# Mutations in a minibinder designed against a Hirschia DUF952 protein

The target was a DUF952 domain-containing protein from Hirschia.

Target sequence: MIVGQNVIMENRLLFKILDATAWQAAIAGELVQAPVDIADGYVHFSTAFQVQETLDKWFQGEEEAVLIAFDANAFGDQLKWEVSRGNDKFPHVYGEVRANQAIKVWYMDIGPSGAPQAPDDALKFELPE

Starting minibinder: QSPLEVARELKEEAKEEVKGMSEEEILERIEEIEEEYPDNDIILASVMTNPAYRRATRRRRRQ

The two are predicted to dock like this:
């Protein structure tokens, strides 16, 4: 099978968006989680193609938000792909997520929509070989 | 000391120190962090969540 690097890495990379409060807590040793994760009972992630819509809908004006990449393989069978909005499946992790599992973190500037803009290099990020 | 502990400490320090720093001093601080932790993006990204640090880097482009 011929496998393109970007195809495999997009299925391997999960993105979490945290505001400043949640990121501060995570790097202090608490769980990686947002209020919606607590309410729903699982951690919401996005694929690279889903990130900007999530930012636009829920992170308006968040100047200190971070975008965090995780390796989907770290979660094993806790990772479920479930239909959420529309017909799209979103990655959900039924388990604890911690900042020491993060592969890479990006800060974000506010873009034209008024929400943070995902950096181009984040959306094109590939796992190191 | 783990990269997360360093990130936490430096982010907390930046929050307090930025009030007394010029943009030139902030740029020097960023360079120091890049030199100390050249391959650890978590540390730099955590510090760069501070808007004053981001503003200093944007103004460098204009000079």
């Amino acid at each position: 099978m011929i496998v393109g690097q970007n195809v495999i890495m997009e299925n391997r990379l999960l993105f979490k968006i945290l505001d400043a409060t949640a990121w501060q807590a995570a790097i202090a040793g608490e769980l990686v989680q947002a209020p919606v994760d607590i309410a729903d009972g699982y951690v919401h992630f996005s694929t690279a193609f889903q990130v900007q819509e999530t930012l636009d809908k829920w992170f308006q004006g968040e100047e200190e938000a971070v975008l965090i990449a995780f390796d989907a393989n770290a979660f094993g069978d806790q990772l479920k792909w479930e239909v959420s909005r529309g017909n799209d499946k979103f990655p959900h992790v039924y388990g604890e997520v911690r900042a020491n599992q993060a592969i890479k973190v990006w800060y974000m500037d506010i873009g034209p929509s008024g929400a943070p803009q995902a950096p181009d290099d984040a959306l094109k990020f590939e796992l190191p070989e | 000391q783990s990269p997360l502990e360093v990130a936490r400490e430096l982010k907390e320090e930046a929050k307090e120190e930025v009030k007394g720093m010029s943009e030139e001093e902030i740029l020097e601080r960023i360079e120091e962090i890049e030199e100390e932790y050249p391959d650890n993006d978590i540390i730099l990204a955590s510090v760069m969540t501070n808007p004053a640090y981001r503003r200093a880097t944007r103004r460098r482009r204009r000079q």

All structures and binding effects described here were computed, and none was measured.

## Helix 3 and the target strand around Val105

The first variant combined I42E and A56L, and its predicted effect was strongly negative. In the starting design, which served as the template, Ile42 in binder helix 3 lay against target Val105, while Ala56 in helix 4 had no consistent target contact. The variant could not be placed reliably on the target. Glutamate may have been a poor partner for the nonpolar valine, although the leucine could also have contributed.

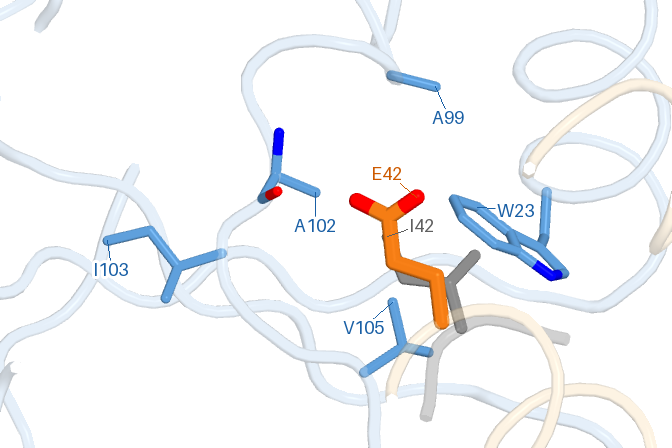
I42E near target Trp23 and Val105, with the variant laid onto the template's pose; close-ups show the old side chain in gray, the new in orange and target residues in blue. Each close-up shows one of several predicted models, with close polar atoms joined by dashes; the text goes by what most predictions agree on, which may be fewer bonds.

I42F alone also had a strongly negative predicted effect. The contact with target Val105 gave way to an uncertain binding position. Because phenylalanine is hydrophobic like isoleucine, its larger, flat ring was the likely difficulty.

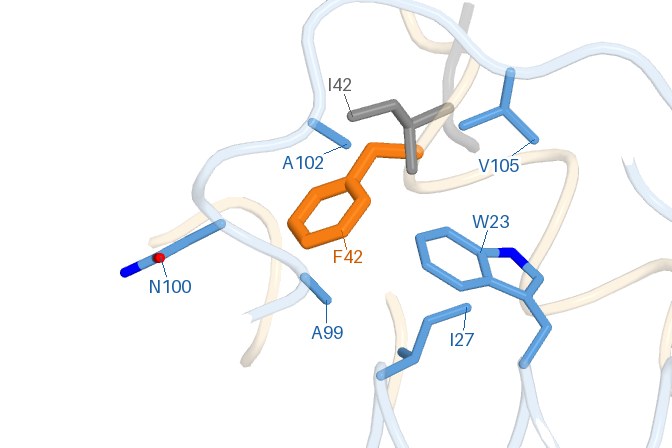
I42F with target Trp23, Ile27, Ala99 and Val105.

For L4M with A45Y, the predicted effect was negative by a wide margin. Leu4 in binder helix 1 had rested on target Ala99 and Asn100, and Ala45 in helix 3 on target Val105 and Trp106. No dependable complex emerged. A tyrosine may not fit where a methyl group already reaches the target, but its effect was not separated from that of the methionine.

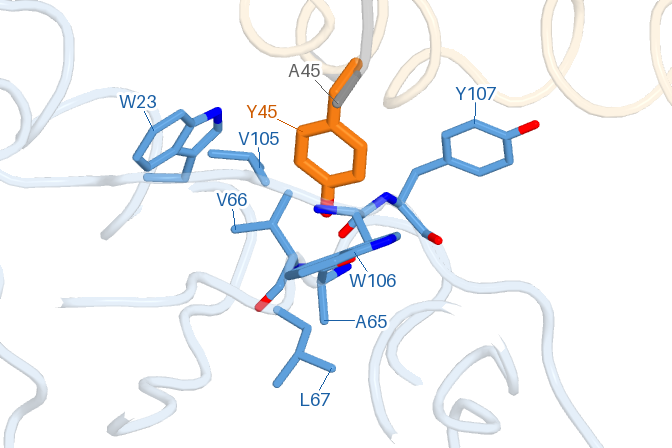
A45Y near target Val105, Trp106 and Tyr107, with the variant laid onto the template's pose.

Pairing S46A with R58E produced a large negative predicted effect. Binder Ser46 had hydrogen-bonded to target Trp23, and Arg58 in helix 4 had formed a salt bridge with target Asp109. The mutations removed the hydroxyl and reversed the charge, and the binder's position became uncertain. Either change could have been responsible.

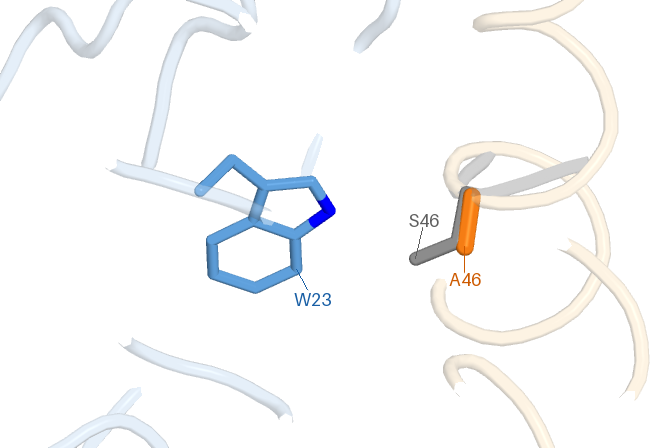
S46A beside target Trp23.

## Helices 1, 3 and 4 around target Gln24 and Glu63

A56V had a strongly positive predicted effect, and this variant became the template. Neither alanine nor valine at this helix 4 position held a consistent target contact, but the binder shifted on the target. Binder Leu4 now reached target Ile27, Arg8 hydrogen-bonded to the Ile27 backbone, and Asp41 hydrogen-bonded to the Val105 backbone. Binder Asp41 lost its salt bridge with target Lys104, Ile42 its packing against Val105, and Ala45 its contact with Trp106. The valine presumably acted indirectly, perhaps by altering how the binder's helices sat together.

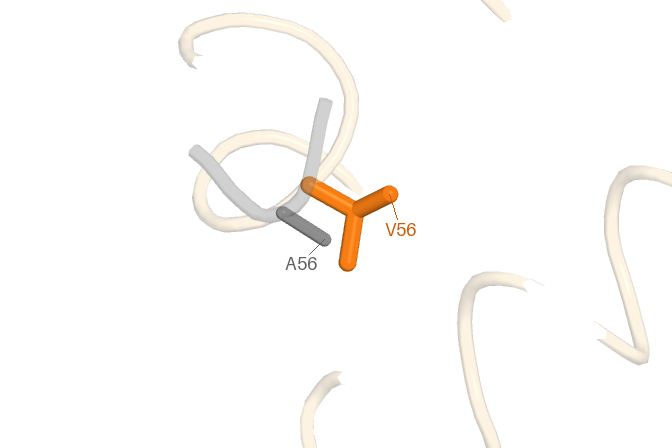
A56V, with the old binder laid onto the new pose and no target residue close enough to be drawn.

On this template, the predicted effect of R58E alone was strongly negative. In the shifted complex, binder Arg58 had formed a salt bridge with Glu63 in a target loop. With glutamate in its place, no reliable binding position was found, suggesting that this particular template depended on the charge pair.

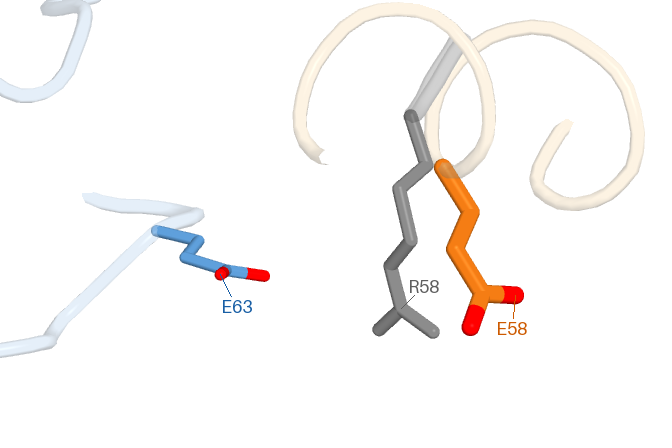
R58E beside target Glu63.

V47I and T49A, both in helix 3, together gave a strongly negative predicted effect. Position 47 had no lasting target contact with either side chain. Binder Thr49, however, had lain against target Ala20, Trp23 and Glu64 and hydrogen-bonded to Gln24 through both side chain and backbone. Alanine retained only the Glu64 contact. Binder Arg8 also lost its hydrogen bond to target Ile27, and new packing by binder Ala45 and Pro51 evidently did not compensate. The loss of threonine was the likelier cause, though it was not tested alone.

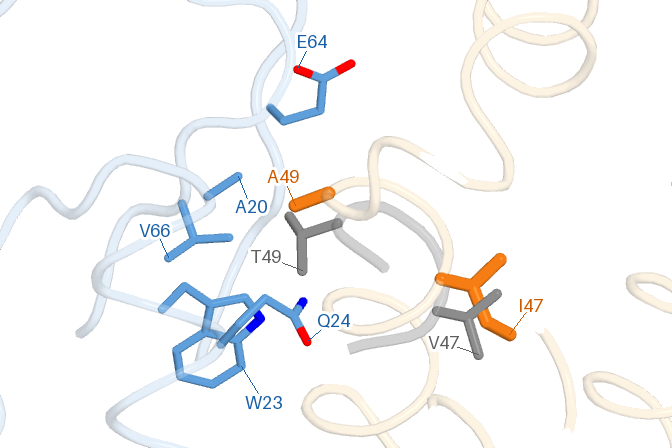
T49A and V47I with target Ala20, Trp23, Gln24 and Glu64.

The combination of K11N and P38A had a positive predicted effect and was adopted as the template. Lys11 in binder helix 1 had both packed against and hydrogen-bonded to target Gln24, and the shorter asparagine kept the hydrogen bond. Position 38, in a binder loop, made no regular target contact before or after. Elsewhere, binder Arg62 gained a salt bridge with target Glu63, while binder Leu44 lost contact with target Tyr107 and Thr49 with Glu64. The gain could not be assigned to either mutation.

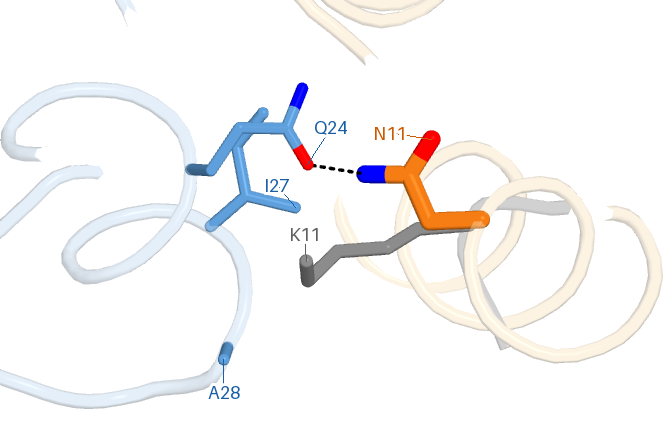
K11N with target Gln24, Ile27 and Ala28.

G20N together with R58E was positive in its predicted effect, and both mutations were carried forward. Position 20 in binder helix 1 remained without a consistent target contact. Glu58 exchanged the salt bridge with target Glu63 for a close approach of like charges. Binder Thr49 regained contact with target Glu64, and Arg61 lost a hydrogen bond to the Glu63 backbone. These contacts did not explain the improvement. The Arg62 salt bridge may have made Arg58 dispensable, or Asn20 may have outweighed a penalty.

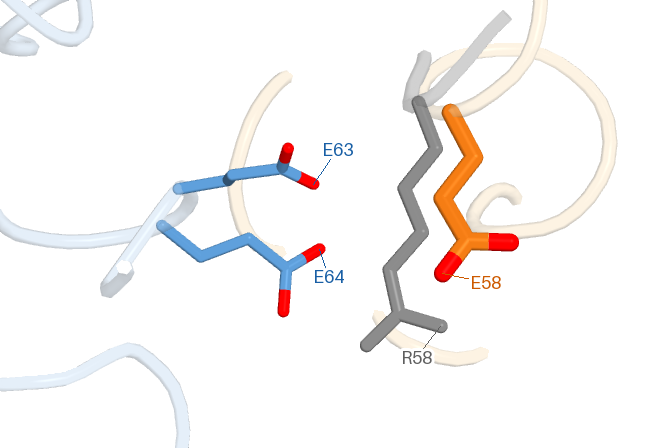
R58E with target Glu63 and Glu64.

## Helix 3 and the loop that follows it

N50F had a negative predicted effect. Both asparagine and phenylalanine at this binder loop position only grazed target Gln24, but neighboring contacts rearranged. Binder Ser46 and Thr49 lost their backbone hydrogen bonds to Gln24, and Thr49 lost contact with target Trp23. In exchange, Ser46 hydrogen-bonded to Trp23 and binder Ala45 reached target Trp106 and Tyr107. The result suggested that the bonds to Gln24 were worth more than the added contacts.

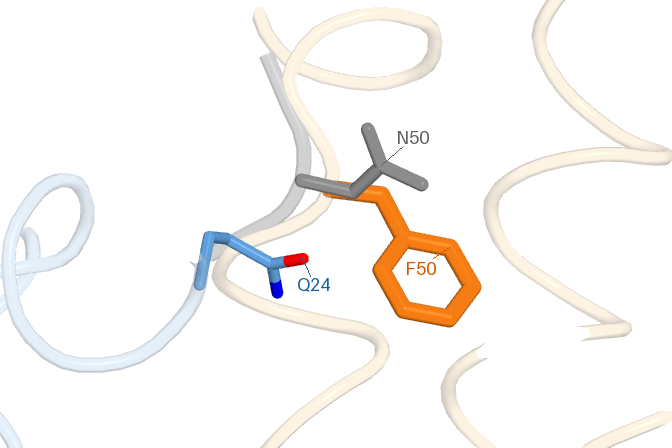
N50F beside target Gln24.

With I42V and A45L, the predicted effect was strongly negative. Binder Ile42 had made only marginal contact with target Trp23 and Val105, whereas Ala45 sat directly against Val105. The variant had no well-defined place on the target. As with tyrosine earlier, crowding at position 45 was plausible, although shortening Ile42 might also have mattered.

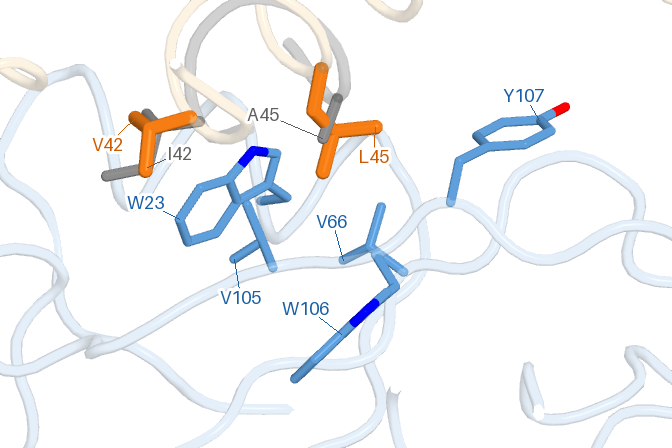
A45L and I42V with target Trp23, Val105, Trp106 and Tyr107.

A large negative predicted effect followed from D41F with N50H. Binder Asp41 had lain against target Lys104 and hydrogen-bonded to the Val105 backbone, while Asn50 only brushed target Gln24. The complex could no longer be modelled reliably. Phenylalanine cannot accept a hydrogen bond as a carboxylate does, which offered one explanation, but the histidine may have shared the cost.

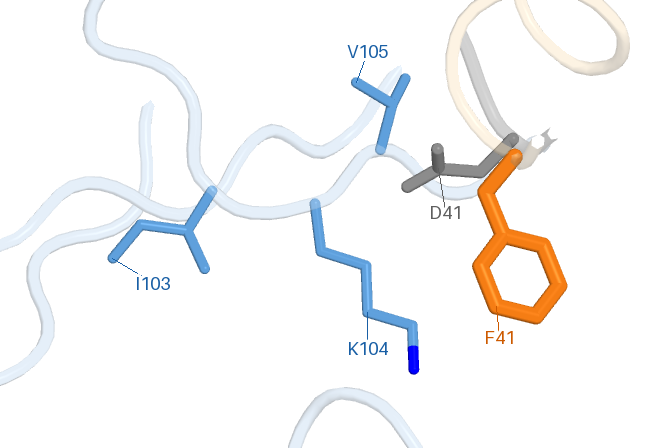
D41F with target Ile103, Lys104 and Val105.

D41Y with S46M likewise gave a strongly negative predicted effect. The template's contacts from Asp41 to target Lys104 and Val105, and from the Ser46 backbone to target Gln24, gave way to an uncertain arrangement. Tyrosine's hydroxyl lies much farther from the backbone than aspartate's carboxylate, and methionine's length may have prevented helix 3 from approaching closely.

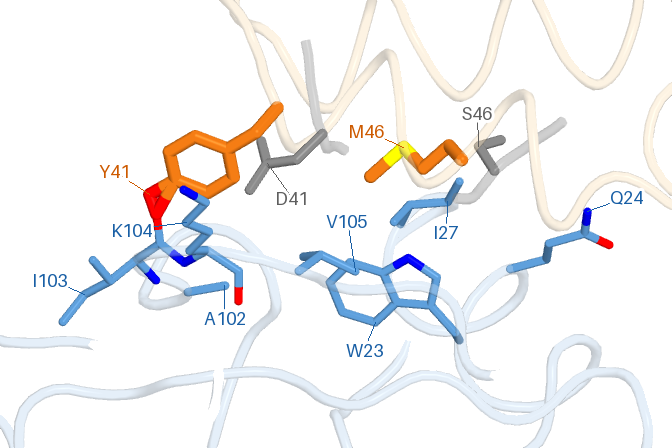
D41Y and S46M with target Trp23, Gln24, Lys104 and Val105.

The predicted effect of A7G with N50L was strongly negative. Ala7 in binder helix 1 had been in slight contact with target Ile27, as had Asn50 with target Gln24, yet the variant found no reliable binding position. Such light contacts hardly accounted for the result. Glycine may have destabilized the helix, or the loop may have needed asparagine to hold its shape.

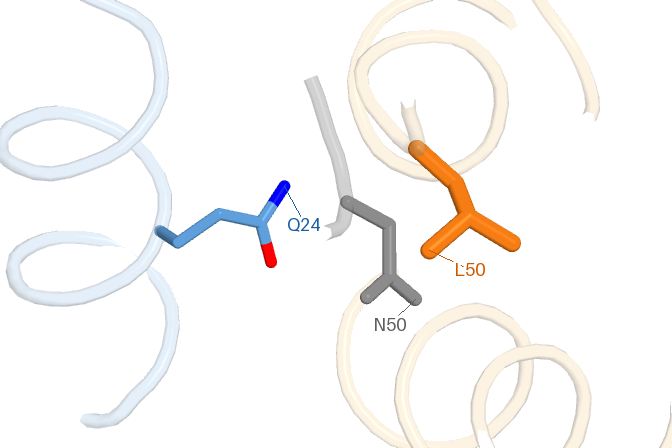
N50L beside target Gln24.

Introducing M48F and T49F made the predicted effect sharply negative. Binder Met48 had rested on target Tyr107, and Thr49 had bonded to target Gln24 while fitting against Ala20, Trp23 and Glu64. No credible complex was obtained. Adjacent aromatic rings probably demanded too much room, and Phe49 lacked the hydroxyl used by threonine.

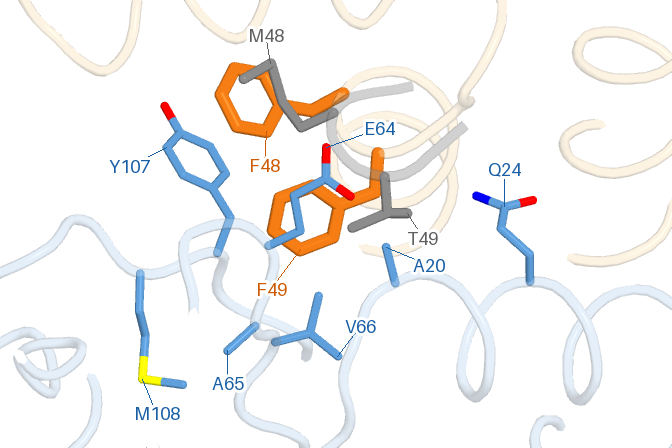
T49F and M48F with target Ala20, Gln24, Glu64 and Tyr107.

For D41L with T49K, the predicted effect was again strongly negative, and the binder's placement was unresolved. Leucine could not reproduce the hydrogen bond from Asp41 to the target Val105 backbone. Lysine might in principle have paired with target Glu64, but its long chain was probably a poor substitute for the compact threonine beside Gln24. Their separate effects remained unknown.

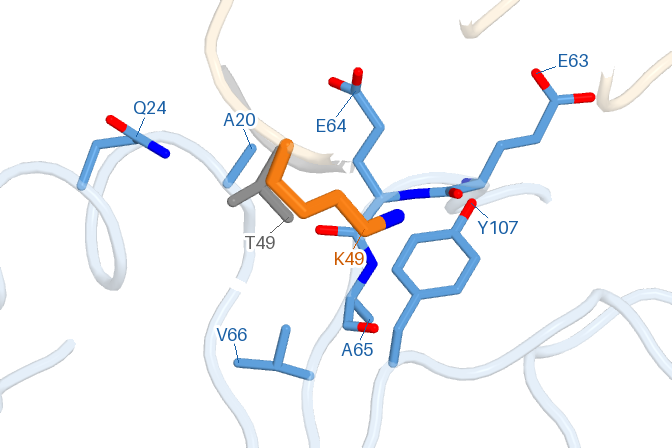
T49K near target Ala20, Gln24 and Glu64, with the variant laid onto the template's pose.

## Helices 4 and 1 at target Glu64 and Ile27

R54M had a strongly negative predicted effect. Arg54 in binder helix 4 had packed against target Glu64 and formed a salt bridge with it, whereas the uncharged methionine made only glancing contact. Binder Thr49 also lost contact with Glu64, although Arg61 gained packing against target Tyr107. Arginine appeared to secure this acidic loop through both charge and shape.

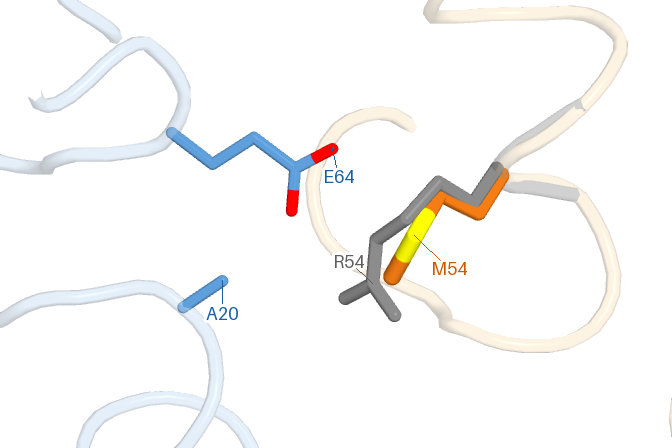
R54M with target Ala20 and Glu64.

The predicted effect of R8Y was negative. Arg8 in binder helix 1 had lain across target Ile27 and Ala28 and hydrogen-bonded to the Ile27 backbone. Tyrosine kept only the Ala28 contact, and binder Leu4 also lost contact with Ile27. A long, flexible hydrogen-bond donor seemed to suit the end of this target helix better than a rigid ring.

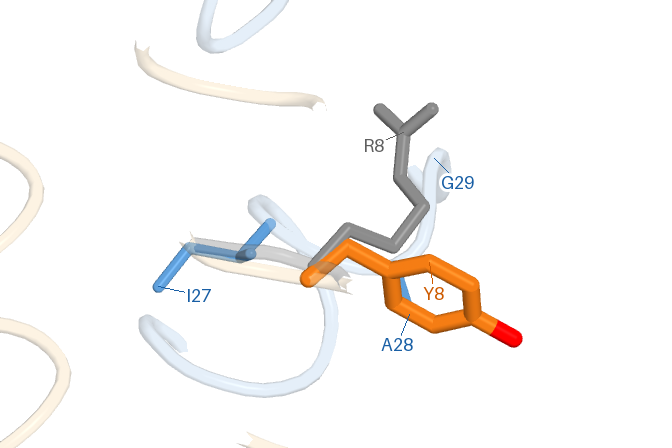
R8Y with target Ile27, Ala28 and Gly29.

N11D combined with R54K had a large negative predicted effect. Binder Asp11 lost the hydrogen bond that asparagine had made to target Gln24, possibly because it lacks the amide donor. Lys54 preserved the salt bridge with target Glu64 but not the packing, and binder Thr49 again lost contact with Glu64. Positive charge alone may therefore have been insufficient, though Asp11 could also explain the decline.

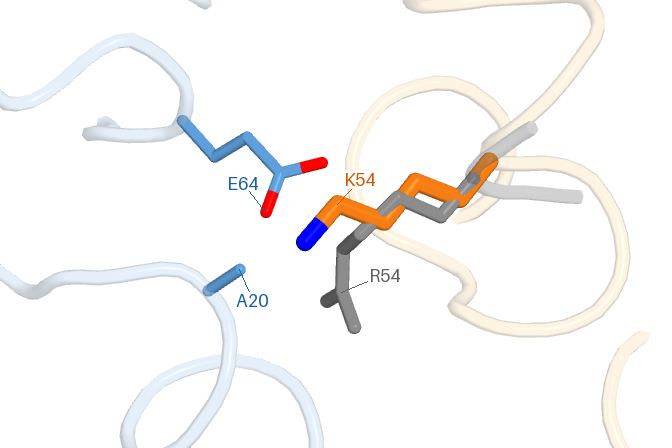
R54K with target Ala20 and Glu64.

## The interface as a whole

The best design carried K11N, G20N, P38A, A56V and R58E. Its interface was modelled with confidence, and its predicted binding was far better than that of the starting design.

Best design: QSPLEVARELNEEAKEEVKNMSEEEILERIEEIEEEYADNDIILASVMTNPAYRRVTERRRRQ

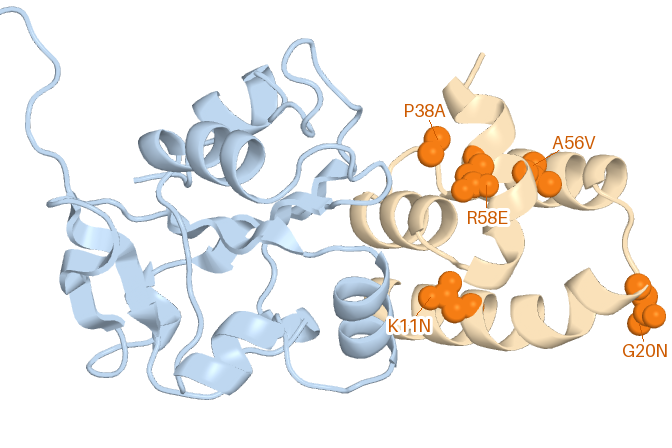
The complete final complex, with the target in pale blue, the binder in pale orange and side chains that differ from the start as orange spheres.

The predictions favored compact side chains along binder helix 3: Asp41 to bond with the target Val105 backbone, Ala45 against Val105, and Ser46 and Thr49 to bond with Gln24. Flexible Met48 covered target Tyr107. Most support for these choices came from paired mutations, so individual requirements remained inferences.

In helix 1, the favored design used Leu4 against target Ile27, Ala99 and Asn100, Arg8 to reach the Ile27 backbone, and the amide of Asn11 at Gln24. In helix 4, arginines at 54, 61 and 62 met the acidic target pair Glu63 and Glu64. Valine was preferred over alanine at 56 despite making no consistent target contact.

The predictions disfavored bulkier residues in helix 3, replacement of Ile42 or Asn50, and loss of arginine at 8 or 54. Glutamate at 58 was accepted only alongside Asn20, in a template where Arg62 already paired with target Glu63, and offered no general case for placing acidic residues near that loop.